# Reshaping a minibinder's interface with an ADP-ribosylation factor

Target, ADP-ribosylation factor from Brachionus: MGVILSKISCIFESLRYDPARILLLGLDSVGKTTILYKMHLNQTLPTLPTIGFNVETLEPVEGLRLHVWDIGGQDKLRGIWKFYLKNCEGLFYVVDSSDRERIELARNELYNLLDFEDMKKIPVIIIANKQDIESSMSLNDIEKFMRLNEIKNPYHVYGTCATTGEGLVKAFSHMTEMIKENRGLV

Starting binder, 68 residues: SDADLTEEDRELLREYMMSQLRDYVENGAIETEDQLNELVDQHSDITGYPLLLEEIRKEMRAYLEAYQ

Computed backbone of the complex, before any changes:
Amino acid sequence: MGVILSKISCIFESLRYDPARILLLGLDSVGKTTILYKMHLNQTLPTLPTIGFNVETLEPVEGLRLHVWDIGGQDKLRGIWKFYLKNCEGLFYVVDSSDRERIELARNELYNLLDFEDMKKIPVIIIANKQDIESSMSLNDIEKFMRLNEIKNPYHVYGTCATTGEGLVKAFSHMTEMIKENRGLV
Amino acid sequence: SDADLTEEDRELLREYMMSQLRDYVENGAIETEDQLNELVDQHSDITGYPLLLEEIRKEMRAYLEAYQ
Repeated sequence: MGVILSKISCIFESLRYDPARILLLGLDSVGKTTILYKMHLNQTLPTLPTIGFNVETLEPVEGLRLHVWDIGGQDKLRGIWKFYLKNCEGLFYVVDSSDRERIELARNELYNLLDFEDMKKIPVIIIANKQDIESSMSLNDIEKFMRLNEIKNPYHVYGTCATTGEGLVKAFSHMTEMIKENRGLV
Repeated sequence: SDADLTEEDRELLREYMMSQLRDYVENGAIETEDQLNELVDQHSDITGYPLLLEEIRKEMRAYLEAYQ
């Protein structure tokens, strides 16, 4: 078991009897697959080609159920998203820190997602991926360009590098703290 | 649970799932019952509507067999 996965397993141990359902979402090509691979999850993903809406469910450690799909693309499919958002307790929203051209799209899609009834009160962690790239937006720039101060959800931003795993353990640790607070456990 | 579905929402999700799964069979993305089951199981777990997804599985199993 890799070092990152072992630490995440420890973080979620207290939730093993009532696993947290957490979303991992973002535009395509922001590094969601690389994050899953670093957690040794890529081998369990479906091998079917993506045609439209491809939703994946993973349980990388006891206590964590992770639901993954790409946001954006087909507006017609938004009518069925509500069936996939229910009972979720947290959102990891992945953005590509180096992609200034798509940051406004990423913002707009996040806002559309948070308008769903089941998303109104869940904690949000923005995973600012690809911080290792020199030209990447700073965390302050991402917060500004995405207008995160205007969302009503509790939120935090963590800089990450999916290829090294830097920042992921902290992001997962903070998410569990917020979920436990919402459940009344701390 | 399936008890939480309105008739309108049930039909919306059913039409979407059937359309996508038929396309997967027709384009070769689903060739075996195991591939069908894996995809149906994934959606059943996420949505929490096991009775609806079981109906879909049964129809798509028949469709897959007939298509081949």

The target site combined helical residues (Ile80, Lys82, Phe83, Tyr84), neighbouring strands (Arg21, Val55, Trp69) and a loop spanning Ile51 to Asn54. The binder met it mainly with two helices. Every structure and binding effect here was computed, not measured. All swaps were in the binder, and each mutant was built on and compared with the best design so far.

## 1. Tyr24Phe + Tyr49Gln

Tyr24, in helix 1, touched target Ile51 and hydrogen-bonded to its backbone; loop residue Tyr49 did likewise with target Lys86's side chain. The pair was annotated as roughly neutral for predicted affinity and was not kept. The binder shifted, Phe24 met target Phe53, and Gln49 found no lasting partner. New nonpolar contacts may have offset the lost bonds.

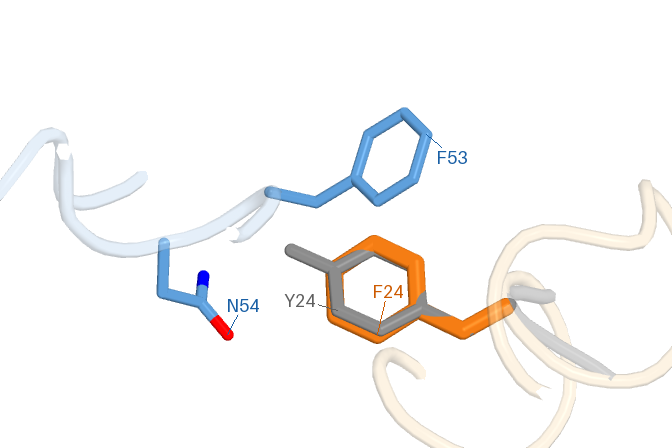
Tyr24Phe near target Phe53 and Asn54, with the old binder overlaid on the new pose (old side chain gray, new orange, target blue). Here and below, any dashes link polar atoms that lie close in one sampled model; the text goes by what most predictions agree on, which may be fewer bonds.

## 2. Glu38Gln

Glu38, in helix 2, only grazed target Pro46. The model suggested that Glu38Gln left affinity about where it was, and it was set aside. Gln38 made no steady contact, and binder Tyr24 lost its hydrogen bond. This peripheral charge apparently mattered little.

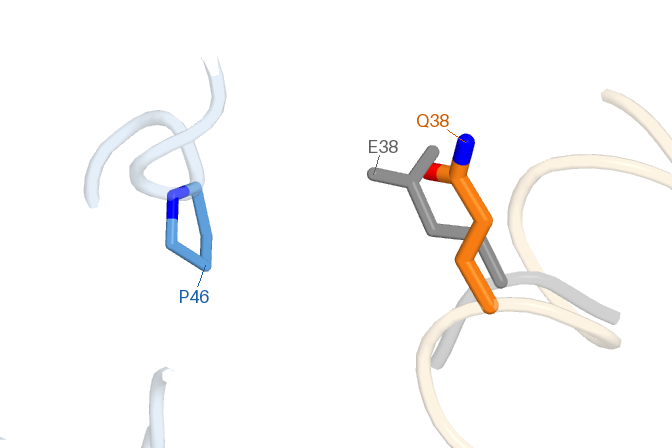
Glu38Gln beside target Pro46.

## 3. Asp9Leu

Asp9, in helix 1, formed a salt bridge with target Lys82 and leaned on target Phe83. Introducing Asp9Leu brought a steep decline in predicted binding. The mutant could not be placed reliably and was dropped. Leucine cannot pair with lysine's charge, so the bridge was probably an anchor.

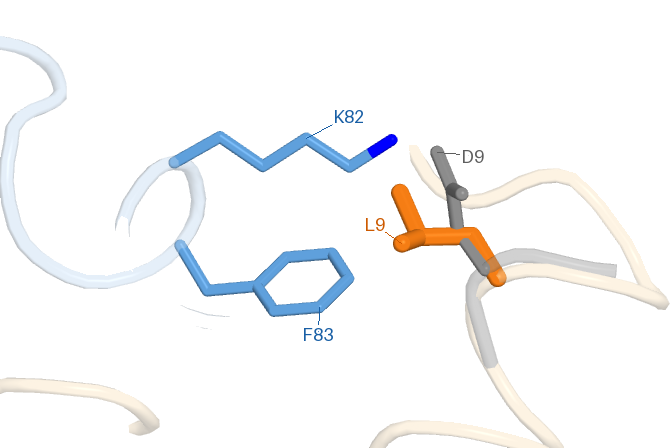
Asp9Leu on the earlier pose, with target Lys82 and Phe83.

## 4. Tyr24Trp + Gln42Met

Tyr24 still held target Ile51, while Gln42, in helix 2, brushed target Pro46 and Val55 through Thr57. The computed verdict was affinity-enhancing, and both swaps were carried forward. In a shifted pose, Trp24 covered target Gly52, Phe53 and Asn54, Met42 lay against target Val55 and Trp69, and binder Asp45 bridged to target Arg21. Methionine's flexible, nonpolar chain plausibly suited those strands, though neither swap was tested alone.

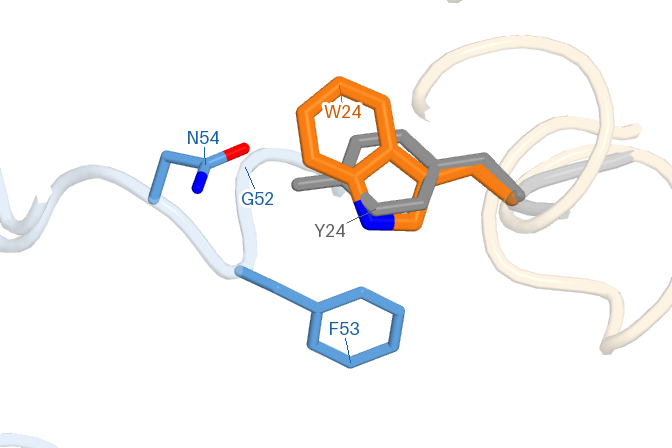
Tyr24Trp with target Gly52, Phe53 and Asn54, the old binder overlaid on the new pose.

## 5. Asp9Ile + Leu39Glu

Asp9 retained its contacts with target Lys82 and Phe83, and Leu39, in helix 2, rested on target Ile51. The model put this mutant's affinity far lower and gave no dependable pose, so it was discarded. Losing the salt bridge could have sufficed, although a charge facing isoleucine may also have hurt.

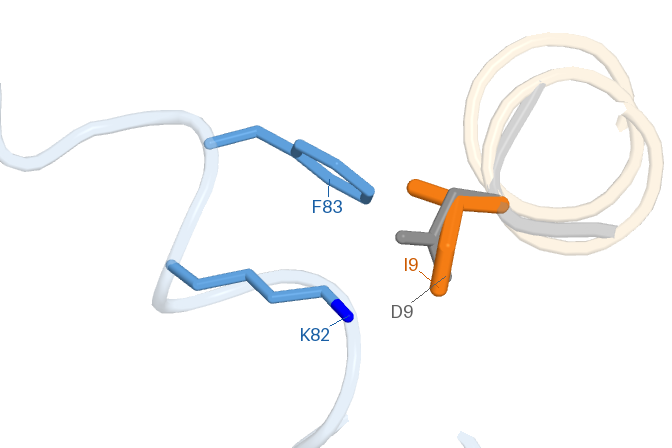
Asp9Ile on the earlier pose, with target Lys82 and Phe83.

## 6. His43Ser + Ile46Val

His43 and Ile46, a turn apart in helix 2, both contacted target Trp69 and Tyr84. With these swaps came a decline in predicted binding, and neither was kept. Val46 retained both partners and reached target Arg21, but Ser43 merely skimmed Trp69. The smaller side chains probably left the aromatic patch less well covered.

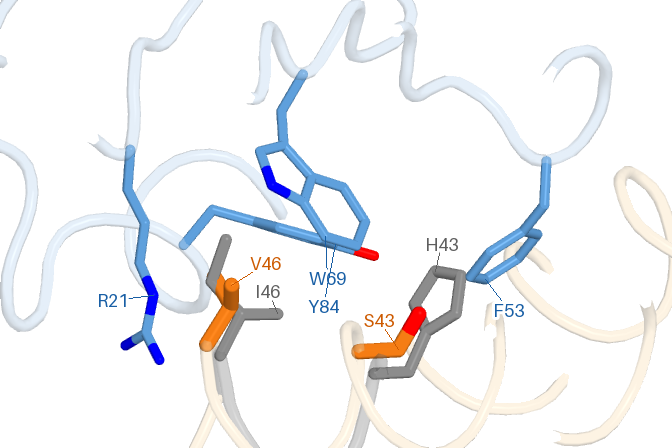
His43Ser + Ile46Val among target Arg21, Phe53, Trp69 and Tyr84.

## 7. His43Leu + Ile46Trp

The same two residues, facing target Trp69 and Tyr84, were changed again. The prediction marked the pair as affinity-reducing, and it was dropped. Trp46 added contacts with target Arg21 and Leu23 and hydrogen bonds to the target backbone, but Leu43 lost Tyr84. The binder moved, taking Trp24 off target Phe53 and Asn54, and Met42 off target Val55. Local gains seemed to cost fit elsewhere.

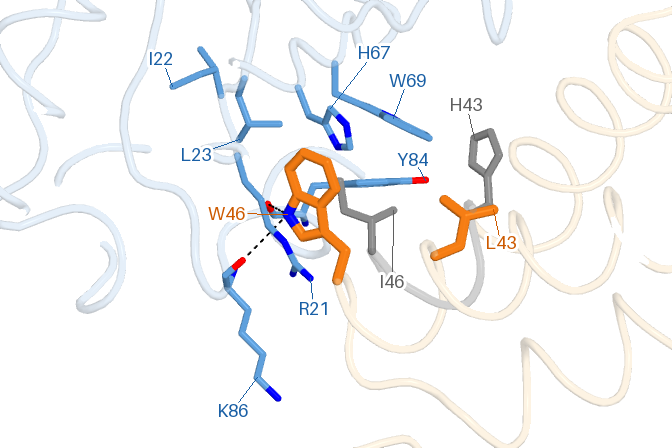
His43Leu + Ile46Trp near target Arg21, Leu23, Trp69, Tyr84 and Lys86.

## 8. Leu13Ala

Leu13, in helix 1, pressed against target Phe83. The model suggested that Leu13Ala left affinity far higher than before, and this became the best design so far. Ala13 still touched Phe83, and binder Leu12 regained contact with that ring. Binder Trp24 traded target Gly52 for Val55. A small, helix-favoring side chain probably let the helix settle more comfortably around Phe83.

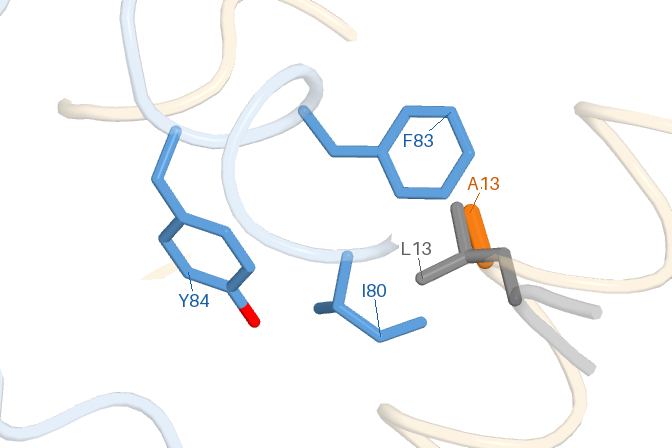
Leu13Ala with target Ile80, Phe83 and Tyr84.

## 9. Ala29Phe + Ile46Trp

Loop residue Ala29 touched target Phe53. Ile46 now nestled among target Arg21, Leu23, Trp69 and Tyr84, with a backbone hydrogen bond to target Asn87. Introducing both aromatics sharply reduced predicted binding. No trustworthy pose emerged, and the mutant was rejected. Either ring may have crowded an already close contact.

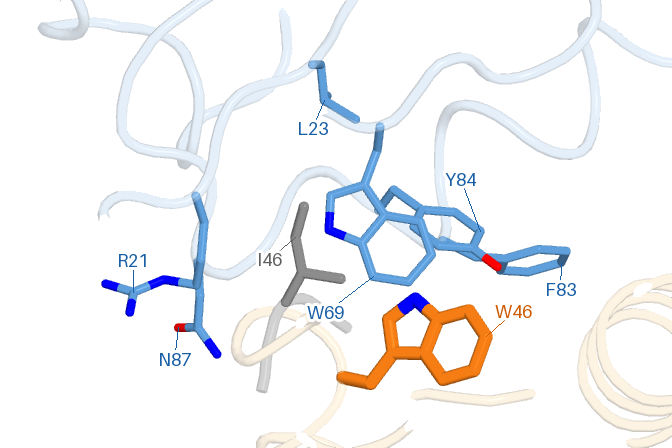
Ile46Trp on the earlier pose, near target Arg21, Leu23, Trp69 and Tyr84.

## 10. Asp9Leu + Ile46Gln

Asp9 paired with target Lys82, and Ile46 occupied its niche beside target Trp69 and Tyr84. This combination was computed to be strongly affinity-reducing, with its placement unresolved, and was not kept. Asp9Leu had done as much alone, so the cost of a polar glutamine at 46 remained unknown.

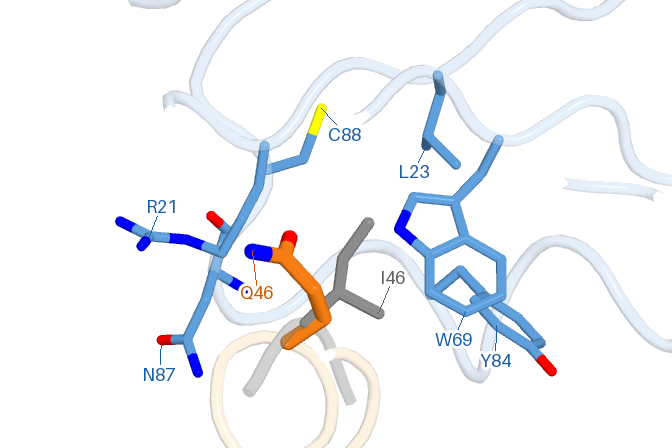
Ile46Gln on the earlier pose, near target Arg21, Trp69, Tyr84 and Asn87.

## 11. Asp9Gly + Leu12Ile

Asp9 supplied the bridge to target Lys82, while Leu12, one helical turn along, touched target Ile80 and Phe83. The model indicated far lower affinity and no settled pose, so both swaps were abandoned. Again the charge was gone; glycine and the beta-branched isoleucine may also have weakened the helix.

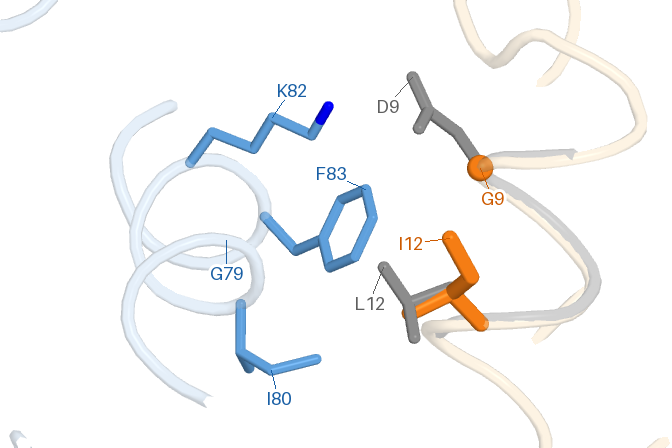
Asp9Gly + Leu12Ile on the earlier pose, with target Gly79, Ile80, Lys82 and Phe83.

## 12. Gln20Asp

Gln20, in helix 1, lightly touched target Asn54. Introducing Gln20Asp caused a large fall in predicted binding and left the pose uncertain, so glutamine stayed. So faint a contact did not explain the result, though aspartate's charge or poor helix propensity might have contributed.

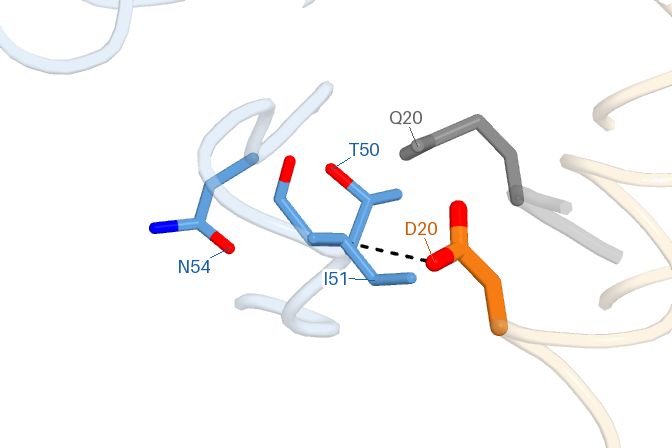
Gln20Asp near target Thr50, Ile51 and Asn54.

## 13. Leu5Arg + Met42Leu

Leu5, in the loop before helix 1, touched target Phe83, and Met42 spanned target Val55, His67 and Trp69. The annotation was a large predicted loss of affinity, without a credible pose, and the pair was dropped. Arginine may have disrupted the nonpolar cluster around Phe83, or leucine may have lacked methionine's reach.

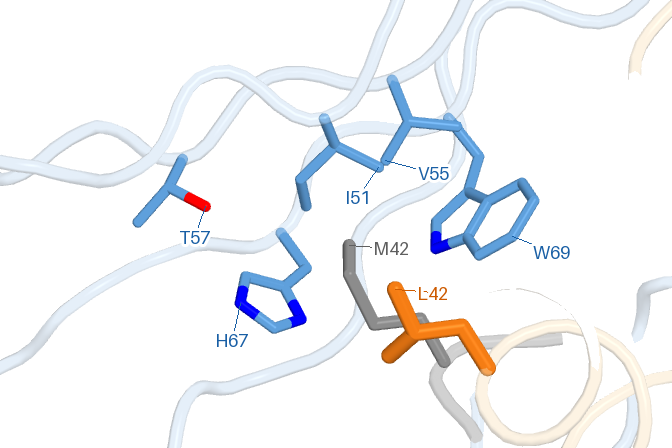
Met42Leu near target Val55, Thr57, His67 and Trp69.

## 14. Leu39Phe

Leu39 by now made only glancing contact with target Val55. The model suggested that Leu39Phe left affinity much lower, with no reliable placement, and it was discarded. The contacts offered little explanation; perhaps the ring crowded the interface or the binder's own core.

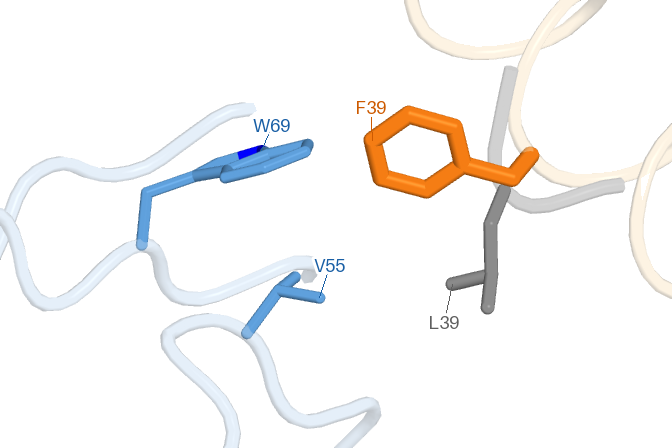
Leu39Phe on the earlier pose, with target Val55 and Trp69.

## 15. Tyr16Glu + Tyr49Leu

Tyr16, in helix 1, lay against target Ile80 and Tyr84 and hydrogen-bonded to target Asn54, while Tyr49 touched target Phe83. Replacing both gave a severe decline in predicted binding and no convincing pose, so the tyrosines stayed. A charge against that nonpolar surface was a likely liability, but the swaps were not separated.

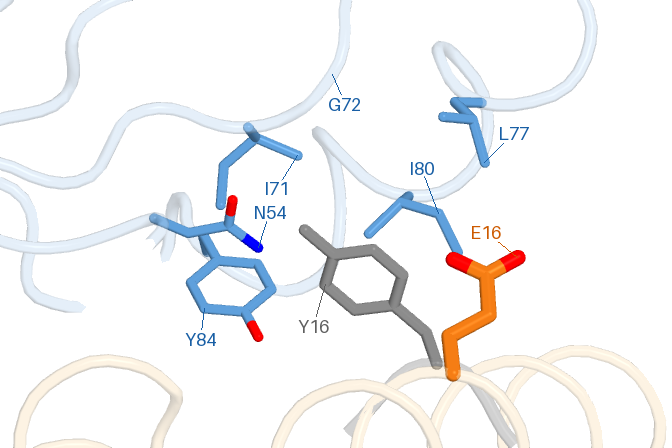
Tyr16Glu on the earlier pose, near target Asn54, Leu77, Ile80 and Tyr84.

## 16. Trp24Tyr + Ala29Ser

Trp24 covered target Phe53, Asn54 and Val55, and Ala29 also touched Phe53. The pair was annotated as affinity-enhancing in the model and was kept. Both new residues contacted Phe53, and Tyr24 hydrogen-bonded to Asn54's side chain and backbone. The tyrosine hydroxyl may have suited this polar edge in the current pose, though serine's share was unknown.

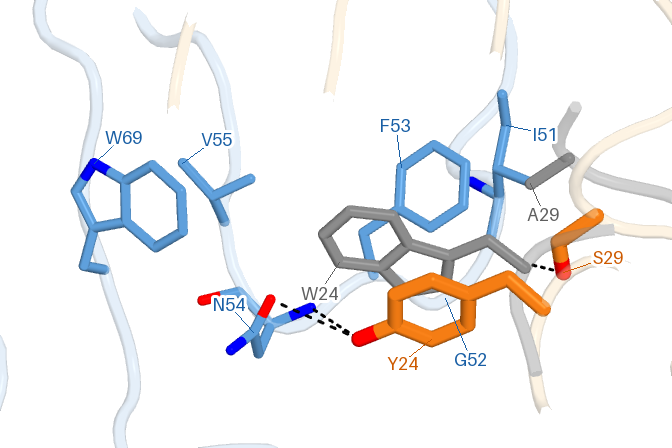
Trp24Tyr + Ala29Ser near target Gly52, Phe53, Asn54 and Val55.

## What the target wanted

Mutant 16 was the best design overall, predicted to bind far better than the start, with a confidently modelled interface. Because position 24 had returned to tyrosine, its net changes were Leu13Ala + Ala29Ser + Gln42Met.

Final binder: SDADLTEEDRELAREYMMSQLRDYVENGSIETEDQLNELVDMHSDITGYPLLLEEIRKEMRAYLEAYQ

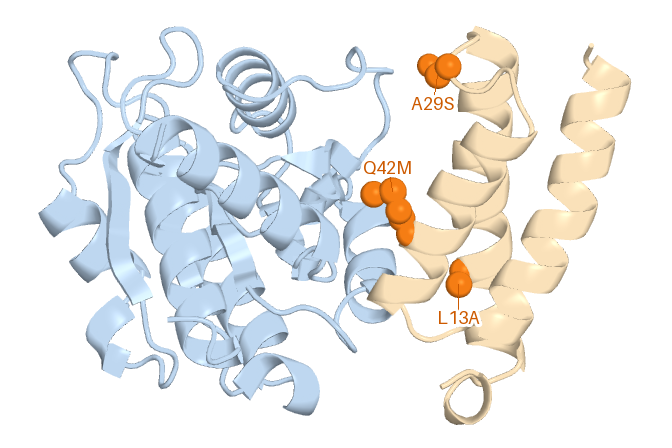
The whole final complex, with the target pale blue, the binder pale orange and side chains differing from the start as orange spheres.

Along helix 1, the predictions favored aspartate at binder position 9, opposite target Lys82; every mutant lacking it fared far worse. Around target Phe83, they favored binder Leu5, Leu12 and Tyr49, with a small alanine at 13, the only gain traced to a single swap. Binder Tyr16 covered target Leu77, Ile80 and Tyr84, while the target's Phe53 and Asn54 were best matched by a hydrogen-bonding aromatic at 24 and a small residue at 29.

Along helix 2, the preferred design placed a flexible methionine at 42 over target Val55, His67 and Trp69. Binder His43 and a medium-sized, nonpolar Ile46 met target Trp69 and Tyr84, and binder Asp45 paired with target Arg21.

The predictions argued against removing the charge at 9, or putting aspartate at 20 or phenylalanine at 39. Less certainly, since these came from paired swaps, they disfavored new charges at 5, 16 and 39, a bulky ring at 29, and replacing His43 or Ile46.